An arginine on one helix, with a lysine a couple of turns along, gives this site a patch of positive charge beside a partly hydrophobic sheet. The target is a DUF4258 domain-containing protein from a Candidatus Woesearchaeota archaeon, and the binder is an antibody Fv. Nothing here is measured in a lab: every structure and every effect on binding is a computer prediction.

Target sequence: MNEIHFEVTSKLDKRVYVTKSRWELIIKTKHLEMEGKEKEVKGTLTNPDEIRQSVSDDSVYLYYKNYGRLLVSVVVKHKNGDGFIITAYYTDRIKEGKQFYKAK

Starting binder: VH: EVQLQQSGTVLARPGTSVKMSCKASGYIFKTSSWHWVKQRPGQGLEWIGSIPPFYQSANYKQKFKGKAKLTAVTSASTAYMEVNSLTNEDSAVYYCTRDTEIIDFGYWGQGTLVTVSA VL: DIQMTQTTSSLSASLGDRVTIGCRASQDVVFFVNWYQQKPDGAVRLLIYYASSTLSGVPSRFSGSGSGTHFSLTISNLEQEDIGTYFCHQVWFLPTTFGSGTKLEIK

The predicted pose of the binder on its target:
Amino acid sequence: MNEIHFEVTSKLDKRVYVTKSRWELIIKTKHLEMEGKEKEVKGTLTNPDEIRQSVSDDSVYLYYKNYGRLLVSVVVKHKNGDGFIITAYYTDRIKEGKQFYKAK
Amino acid sequence: EVQLQQSGTVLARPGTSVKMSCKASGYIFKTSSWHWVKQRPGQGLEWIGSIPPFYQSANYKQKFKGKAKLTAVTSASTAYMEVNSLTNEDSAVYYCTRDTEIIDFGYWGQGTLVTVSA
Amino acid sequence: DIQMTQTTSSLSASLGDRVTIGCRASQDVVFFVNWYQQKPDGAVRLLIYYASSTLSGVPSRFSGSGSGTHFSLTISNLEQEDIGTYFCHQVWFLPTTFGSGTKLEIK
């Protein structure tokens, strides 16, 4: 079942969500540090410092927000007005890509 | 470009263990997870488990818990899988695979053939 | 576990043909299905990711479609190098699961 874990309206005015099953996959097989960090992921989607469009897939956007020493990156595939969280992680650098949005 | 180079063919006796390796080269995604996939002769593909690069906390398909052990040495861009207590059912090609920044299971190694015979 | 069903286990086609390989998920996987080609020598490569996105460097004659539970891979203008076995793979639920494969031969 594709039960929603959470959803928000992102800075790009798009519905962005993750299912419980996808969140489990992320925190168990990709980025264990994100367990319990739903608030930071939501904040990154709603109030990012920067959004970049992937150079390899123009439907994929990386939302970044600074949380002190590290940034949170949330990778979202936008399709048909929705956004699907592919993954999320902490990083000390912004990945490559075309700047799509920058705060201030 | 990214390449995953796996260790060579293993001929093993029943009851022993085998440890195989997978080394990534090219642009290295430090945060991308490693996966291992099994294919028995003439059969399909089966996910064994995954290990993220900075945590030695692998996630396994239930049937492989206790059978396979996944580890990673991030500084060497190398993942390992050990399969213990080998039987004929473990004779297979084992693929390592790794996520891209945005694509699950985007990179594939060439496979390691393991043959278990009495 | 999610069952991925490829009802056609083998398919024979002529050069230049359009072929379509189907894949059905036992539950809704949104569009998180990858397609791989396994060459006769065992080499596996990703062709299509997330149902319909074509990986850079993959010939444009490969395309994917579908969402929910029904997915397909289409190869237009079939070439000799397209011989191999094609697998669908759902990457939305743990454990991730593959279809049983469809072997493509040139007659």

HC and LC mark the antibody's heavy and light chains, each numbered sequentially rather than by an antibody scheme. Each design is built on the best design so far and compared with it.

## HC Asp104Glu

What is the net effect of HC Asp104Glu, in CDR-H3, where the aspartate forms salt bridges with target Arg22 and Lys30?

A large predicted loss. Glutamate keeps the bridges, but HC Ser50 leaves target Thr29, HC Asn59 leaves target Lys28, and LC Gln27 loses its hydrogen bond to target Met1. The longer side chain may shift how the antibody sits.

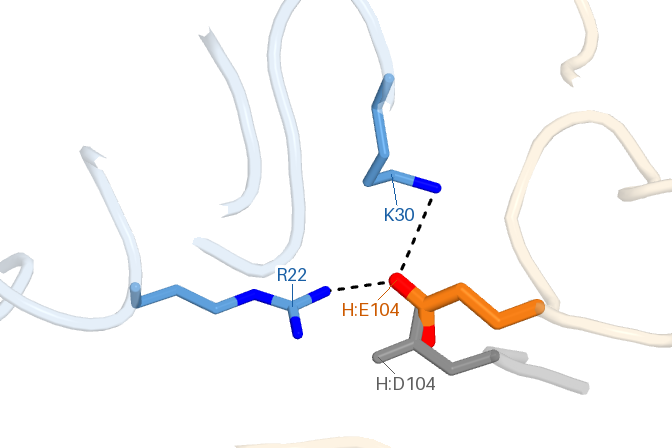
HC Asp104Glu beside target Arg22 and Lys30, with the old side chain gray, the new one orange and target residues blue. Dashes in these pictures mark polar contacts in a single prediction; the text goes by what most predictions agree on, which may be fewer bonds.

## HC Gln56Gly

Does binding survive HC Gln56Gly, at a CDR-H2 position with no lasting hold on the target?

No, it is predicted to weaken. Glycine only grazes target Leu32, and neighboring HC Tyr55 loses that leucine. A more flexible loop may position the tyrosine less well.

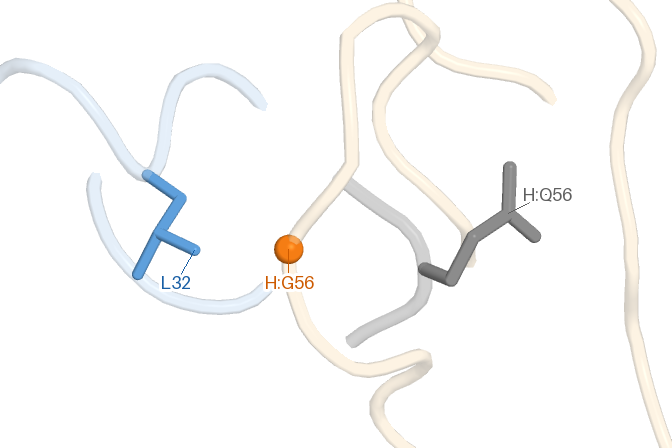
HC Gln56Gly near target Leu32, with the old binder laid onto the new pose.

## HC Ser33Thr

HC Ser33, in CDR-H1, hydrogen-bonds to the backbone of target Thr29. Does Ser33Thr make the antibody stick better?

No, modelled binding gets worse. The hydrogen bond remains, so the contacts offer no explanation, though space for an extra methyl may be short.

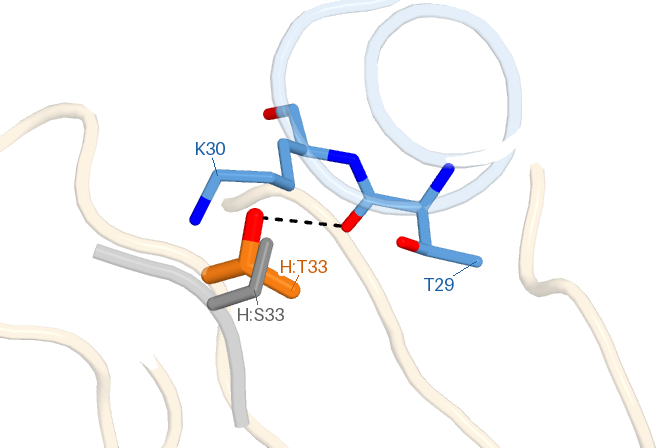
HC Ser33Thr beside target Thr29 and Lys30.

## HC Tyr55Phe + LC Phe31Leu + LC Leu94Phe

HC Tyr55 lies against target Leu32 and Glu33, hydrogen-bonding to the latter. LC Phe31 covers target Lys77, Lys79 and Phe84, while LC Leu94 meets target Leu25, Lys28 and Thr29. What is the net effect of these swaps?

Predicted binding falls sharply. HC Phe55 gives up the hydrogen bond and Leu32, LC Leu31 keeps only Phe84, and LC Phe94 loses Leu25. Each fits less fully, so none can be singled out.

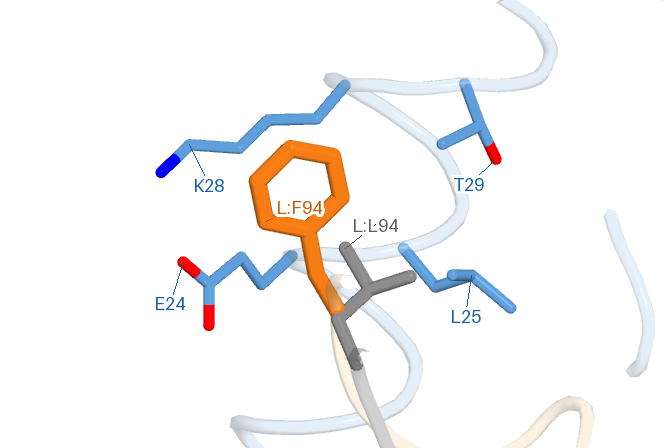
LC Leu94Phe among target Glu24, Leu25, Lys28 and Thr29.

## LC Ser53Thr

Does binding come through LC Ser53Thr intact, given that this CDR-L2 serine hydrogen-bonds to target Lys77?

No, it is expected to weaken. Threonine merely brushes target Asp57 and Lys77. Its branch may turn the hydroxyl away from a useful angle.

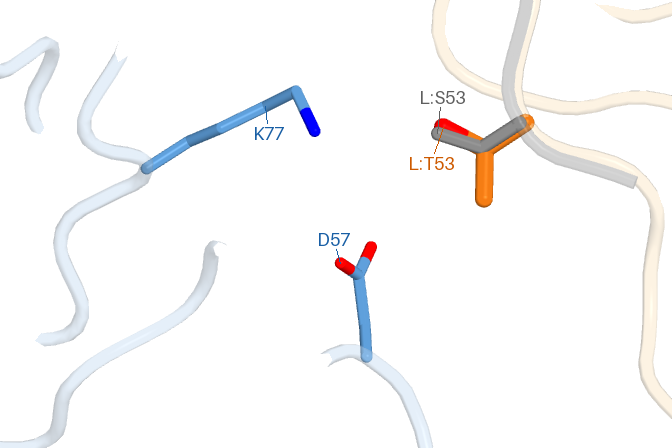
LC Ser53Thr near target Asp57 and Lys77.

## HC Tyr55Lys

Does HC Tyr55Lys, replacing the ring against target Leu32 and Glu33, tighten the grip?

No, predicted binding is far worse. Lysine touches Leu32 but forms no salt bridge with Glu33, despite the opposite charges. A flexible chain is probably a poor substitute for tyrosine's broad face.

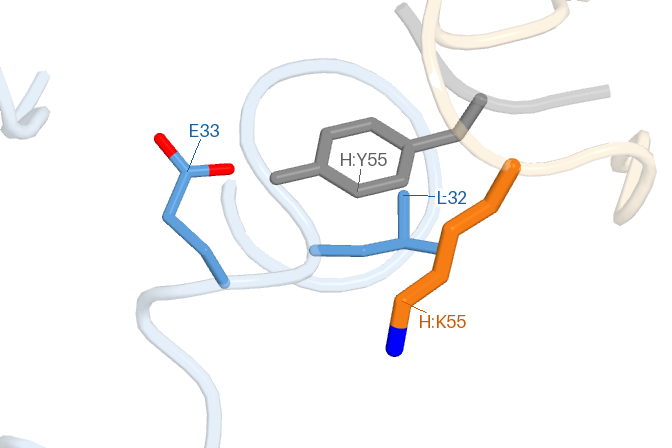
HC Tyr55Lys beside target Leu32 and Glu33.

## HC Glu101Thr

HC Glu101, in CDR-H3, rests against target Lys95 and forms a salt bridge with it. What does Glu101Thr do overall?

It brings a predicted gain and is carried forward. Threonine gives up the bridge and only skims target Leu62, Val75, Thr87, Tyr89 and Glu96. The contacts do not explain the gain, although a smaller, neutral residue may be easier to accommodate here.

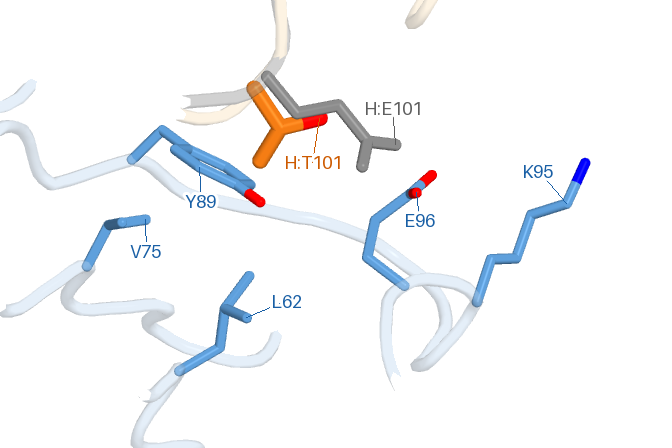
HC Glu101Thr among target Leu62, Val75, Tyr89, Lys95 and Glu96.

## HC Asp104Glu + LC Val30Ile + LC Trp92Glu

HC Asp104 pairs with target Arg22 and Lys30, and LC Val30 touches target Phe84. LC Trp92, in CDR-L3, lies against target Thr19 and Arg22 and hydrogen-bonds to target Asn2. Does binding survive changing all three?

Yes, and it is predicted to improve, so these edits join HC Thr101 in the best design so far. HC Glu104 keeps the salt bridges and LC Ile30 stays on Phe84. LC Glu92 hydrogen-bonds to target Thr19 and Ser21 while resting against Arg22, whose charge plausibly suits an acid. The HC Ile102 backbone also gains a hydrogen bond to target Lys30.

No single edit can take the credit. Asp104Glu alone fared very poorly in the starting antibody, so either its effect depends on its surroundings or the other edits outweigh it.

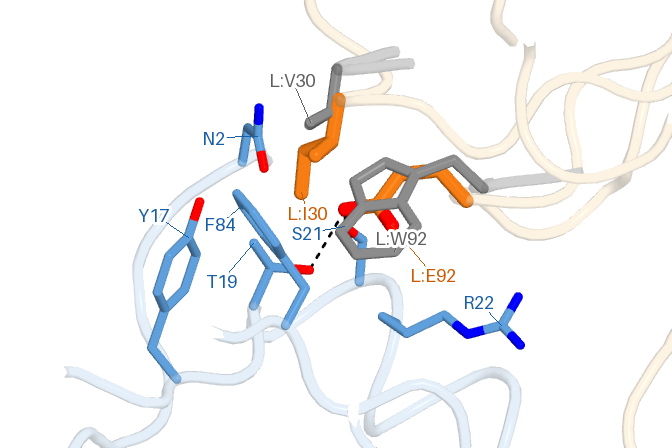
LC Trp92Glu + LC Val30Ile with target Asn2, Tyr17, Thr19, Ser21, Arg22 and Phe84.

## LC Phe32Ile

LC Phe32, in CDR-L1, now leans on target Arg22. Does Phe32Ile help the antibody hold on?

No, predicted binding stays roughly level, and the edit is not kept. Isoleucine touches target Phe84 instead, perhaps trading one modest contact for another.

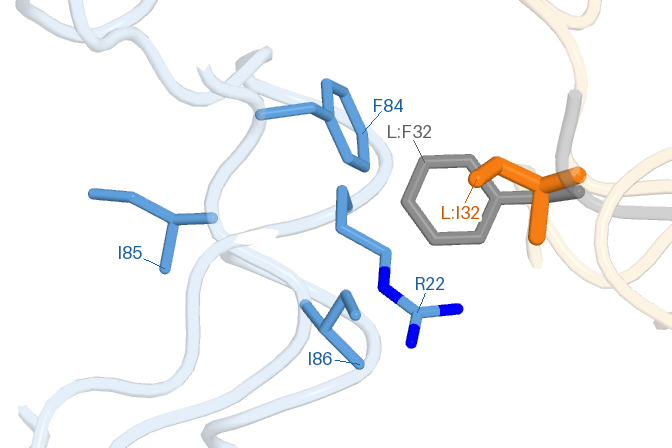
LC Phe32Ile near target Arg22, Phe84, Ile85 and Ile86.

## HC Glu104Tyr + LC Asp28Lys + LC Val91Phe

HC Glu104 bridges target Arg22 and Lys30, while the backbones of LC Asp28 and LC Val91 hydrogen-bond to target Asn2 and Arg22, respectively. What is the net effect of this set?

A large computed loss. HC Tyr104 finds no lasting partner, and LC Lys28 trades the Asn2 bond for contact with target Met1. LC Phe91 keeps its bond and reaches target Leu25. Losing the acid beside Arg22 and Lys30 is a likely cause, though it is not tested alone.

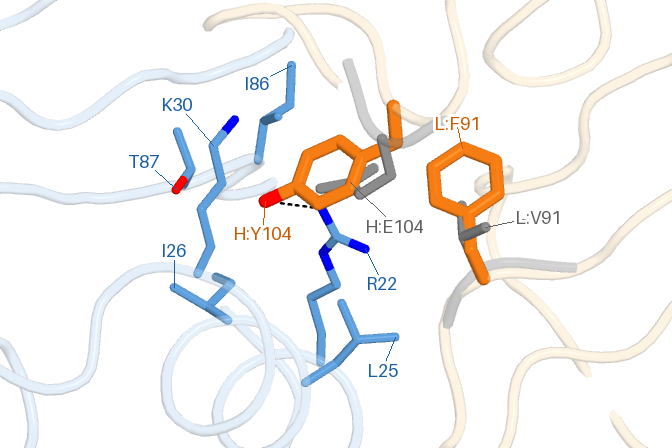
HC Glu104Tyr + LC Val91Phe with target Arg22, Leu25, Ile26, Lys30, Ile86 and Thr87.

## HC Thr31Lys + HC Thr101Glu + LC Phe32Leu

HC Thr31 grazes target Lys30 and His31, HC Thr101 grazes target Tyr89, and LC Phe32 leans on target Arg22. Does binding withstand these edits?

Yes, it is predicted to be about the same, and the best design so far stands. HC Lys31 forms a salt bridge with target Glu33 and reaches target His31, Tyr89 and the Tyr90 backbone. HC Glu101 regains target Lys95 and hydrogen-bonds to Tyr89, while LC Leu32 touches Arg22 and target Phe84. Any benefit may be offset by restoring the glutamate, which did less well than threonine earlier.

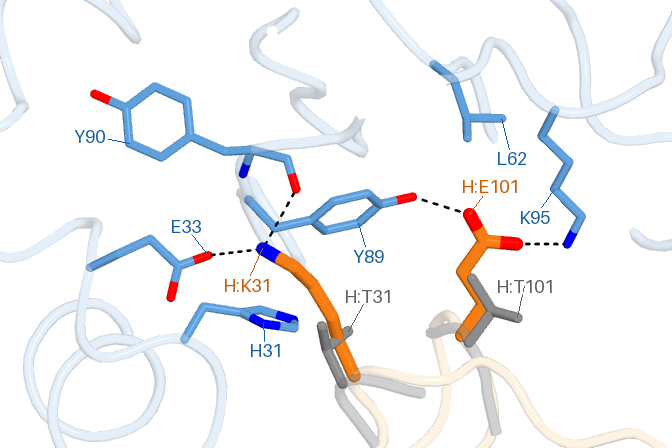
HC Thr31Lys + HC Thr101Glu with target His31, Glu33, Leu62, Tyr89, Tyr90 and Lys95.

## LC Tyr50Pro

LC Tyr50, in CDR-L2, hydrogen-bonds to target Arg22 and covers target Ile86. Does Tyr50Pro improve the hold?

No, it worsens predicted binding. Proline makes no lasting contact, and nearby LC Ser53 loses a hydrogen bond it had acquired with target Asp57. Proline probably lacks the reach and may also distort the loop.

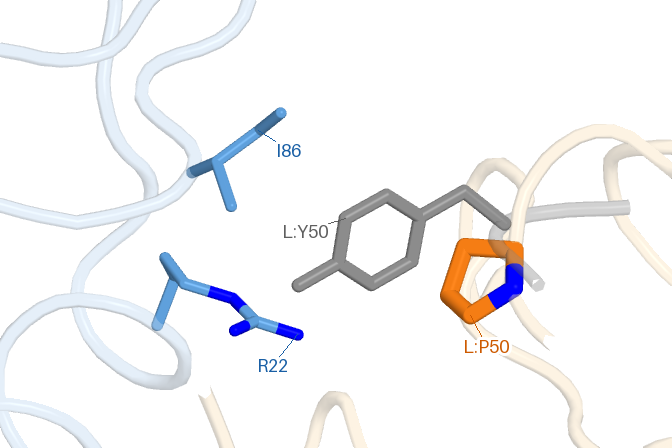
LC Tyr50Pro near target Arg22 and Ile86.

## LC Tyr50Met

What is the net effect of LC Tyr50Met, replacing the same ring at target Arg22 and Ile86?

Essentially none is predicted, and tyrosine stays. Methionine loses the hydrogen bond but lies against target Lys77 and Ile86. Alongside the proline result, this suggests that reaching the sheet matters more than bonding to Arg22.

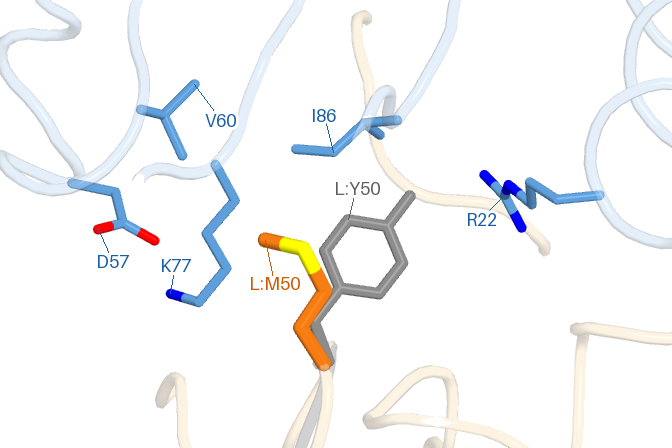
LC Tyr50Met among target Arg22, Asp57, Val60, Lys77 and Ile86.

## HC Ser33Asn + HC Pro52Trp + HC Asp99Tyr

HC Ser33 bonds to the target Thr29 backbone, HC Pro52 touches target Leu32, and HC Asp99 forms a salt bridge with target Lys30. Does binding survive larger residues at all three?

No, it is predicted to weaken greatly. HC Asn33 keeps the bond, and HC Trp52 spreads across target Thr29 to Leu32. HC Tyr99 touches Lys30 and hydrogen-bonds to target His31, but the salt bridge is gone. Lost charge pairing, crowding or both could outweigh the added contact.

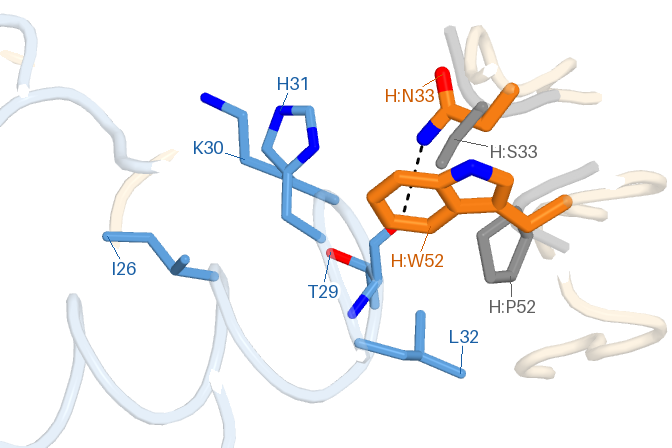
HC Pro52Trp + HC Ser33Asn with target Ile26, Thr29, Lys30, His31 and Leu32.

## HC Ser33Arg + HC Pro52Ala + HC Ser57Tyr

HC Ser33 holds the target Thr29 backbone, HC Pro52 sits on target Leu32, and HC Ser57 brushes that leucine. Does this combination stick better?

No, modelled binding is worse. HC Tyr57 picks up Leu32 as HC Ala52 lets it go. HC Arg33 hydrogen-bonds to Thr29 but brings positive charge close to target Lys30. Repulsion may contribute, though every design with a larger residue at HC 33 has fared worse, charged or not.

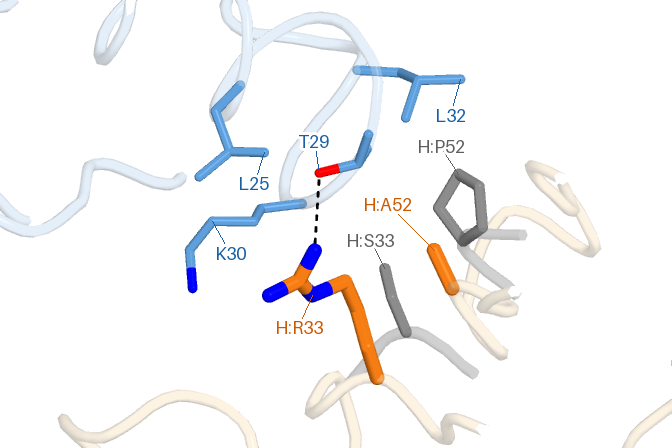
HC Ser33Arg + HC Pro52Ala with target Leu25, Thr29, Lys30 and Leu32.

## HC Phe29Trp + HC Asn59Ser + HC Ile102Val

HC Phe29 touches target Tyr89, and HC Asn59 touches target Thr29. HC Ile102 meets target Val75 and bonds through its backbone to target Lys30. What do these edits add up to?

No net predicted change, and they are not kept. HC Trp29 adds target His31, HC Ser59 switches to a hydrogen bond with the target Lys28 backbone, and HC Val102 preserves isoleucine's contacts. Similar side chains seem tolerated here, at least together.

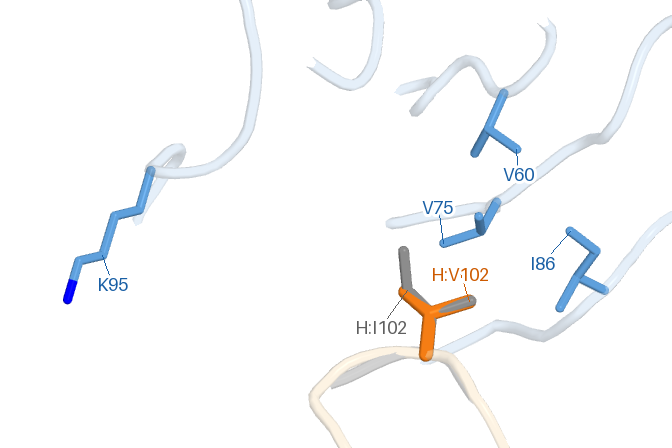
HC Ile102Val among target Val60, Val75, Ile86 and Lys95.

## What this target wants

The best design overall carries HC Glu101Thr + HC Asp104Glu + LC Val30Ile + LC Trp92Glu. It is predicted to bind far better than the start, with a confidently modelled interface.

Final sequence: VH: EVQLQQSGTVLARPGTSVKMSCKASGYIFKTSSWHWVKQRPGQGLEWIGSIPPFYQSANYKQKFKGKAKLTAVTSASTAYMEVNSLTNEDSAVYYCTRDTTIIEFGYWGQGTLVTVSA VL: DIQMTQTTSSLSASLGDRVTIGCRASQDVIFFVNWYQQKPDGAVRLLIYYASSTLSGVPSRFSGSGSGTHFSLTISNLEQEDIGTYFCHQVEFLPTTFGSGTKLEIK

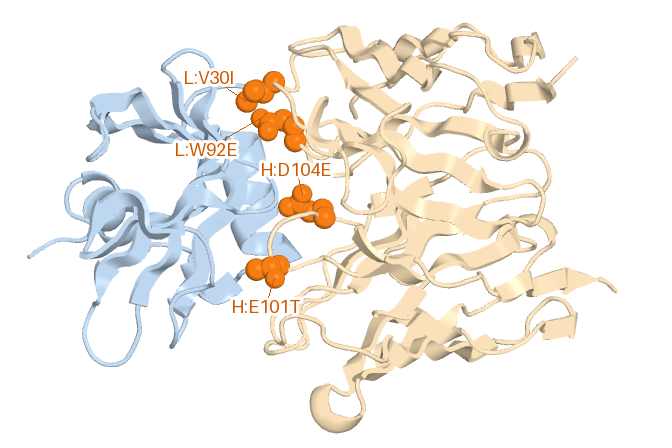
The whole final complex, with the target pale blue, the binder pale orange and side chains that differ from the start as orange spheres.

The predictions favor acids around target Arg22 and Lys30: aspartate at HC 99, an acid at HC 104, and glutamate at LC 92, which also bonds to target Thr19 and Ser21. Glutamate at HC 104 appears in an improved design only alongside other edits.

Around those charges, they favor close hydrophobic contact. HC Pro52 and Tyr55 cover target Leu32, LC Leu94 fits against target Leu25 and Thr29, and LC Ile30 and Phe31 meet target Phe84. LC 50 seems to need enough reach for target Ile86, which tyrosine or methionine supplies, while LC 32 accepts other hydrophobic residues. Small polar side chains are favored at HC 33, LC 53 (both serine) and HC 101 (threonine).

The predictions argue against enlarging either serine, putting glycine at HC 56 or proline at LC 50, and replacing HC Tyr55. Designs that swap the acids at HC 99 or 104 for tyrosine, among other edits, fare very poorly even where they add contacts.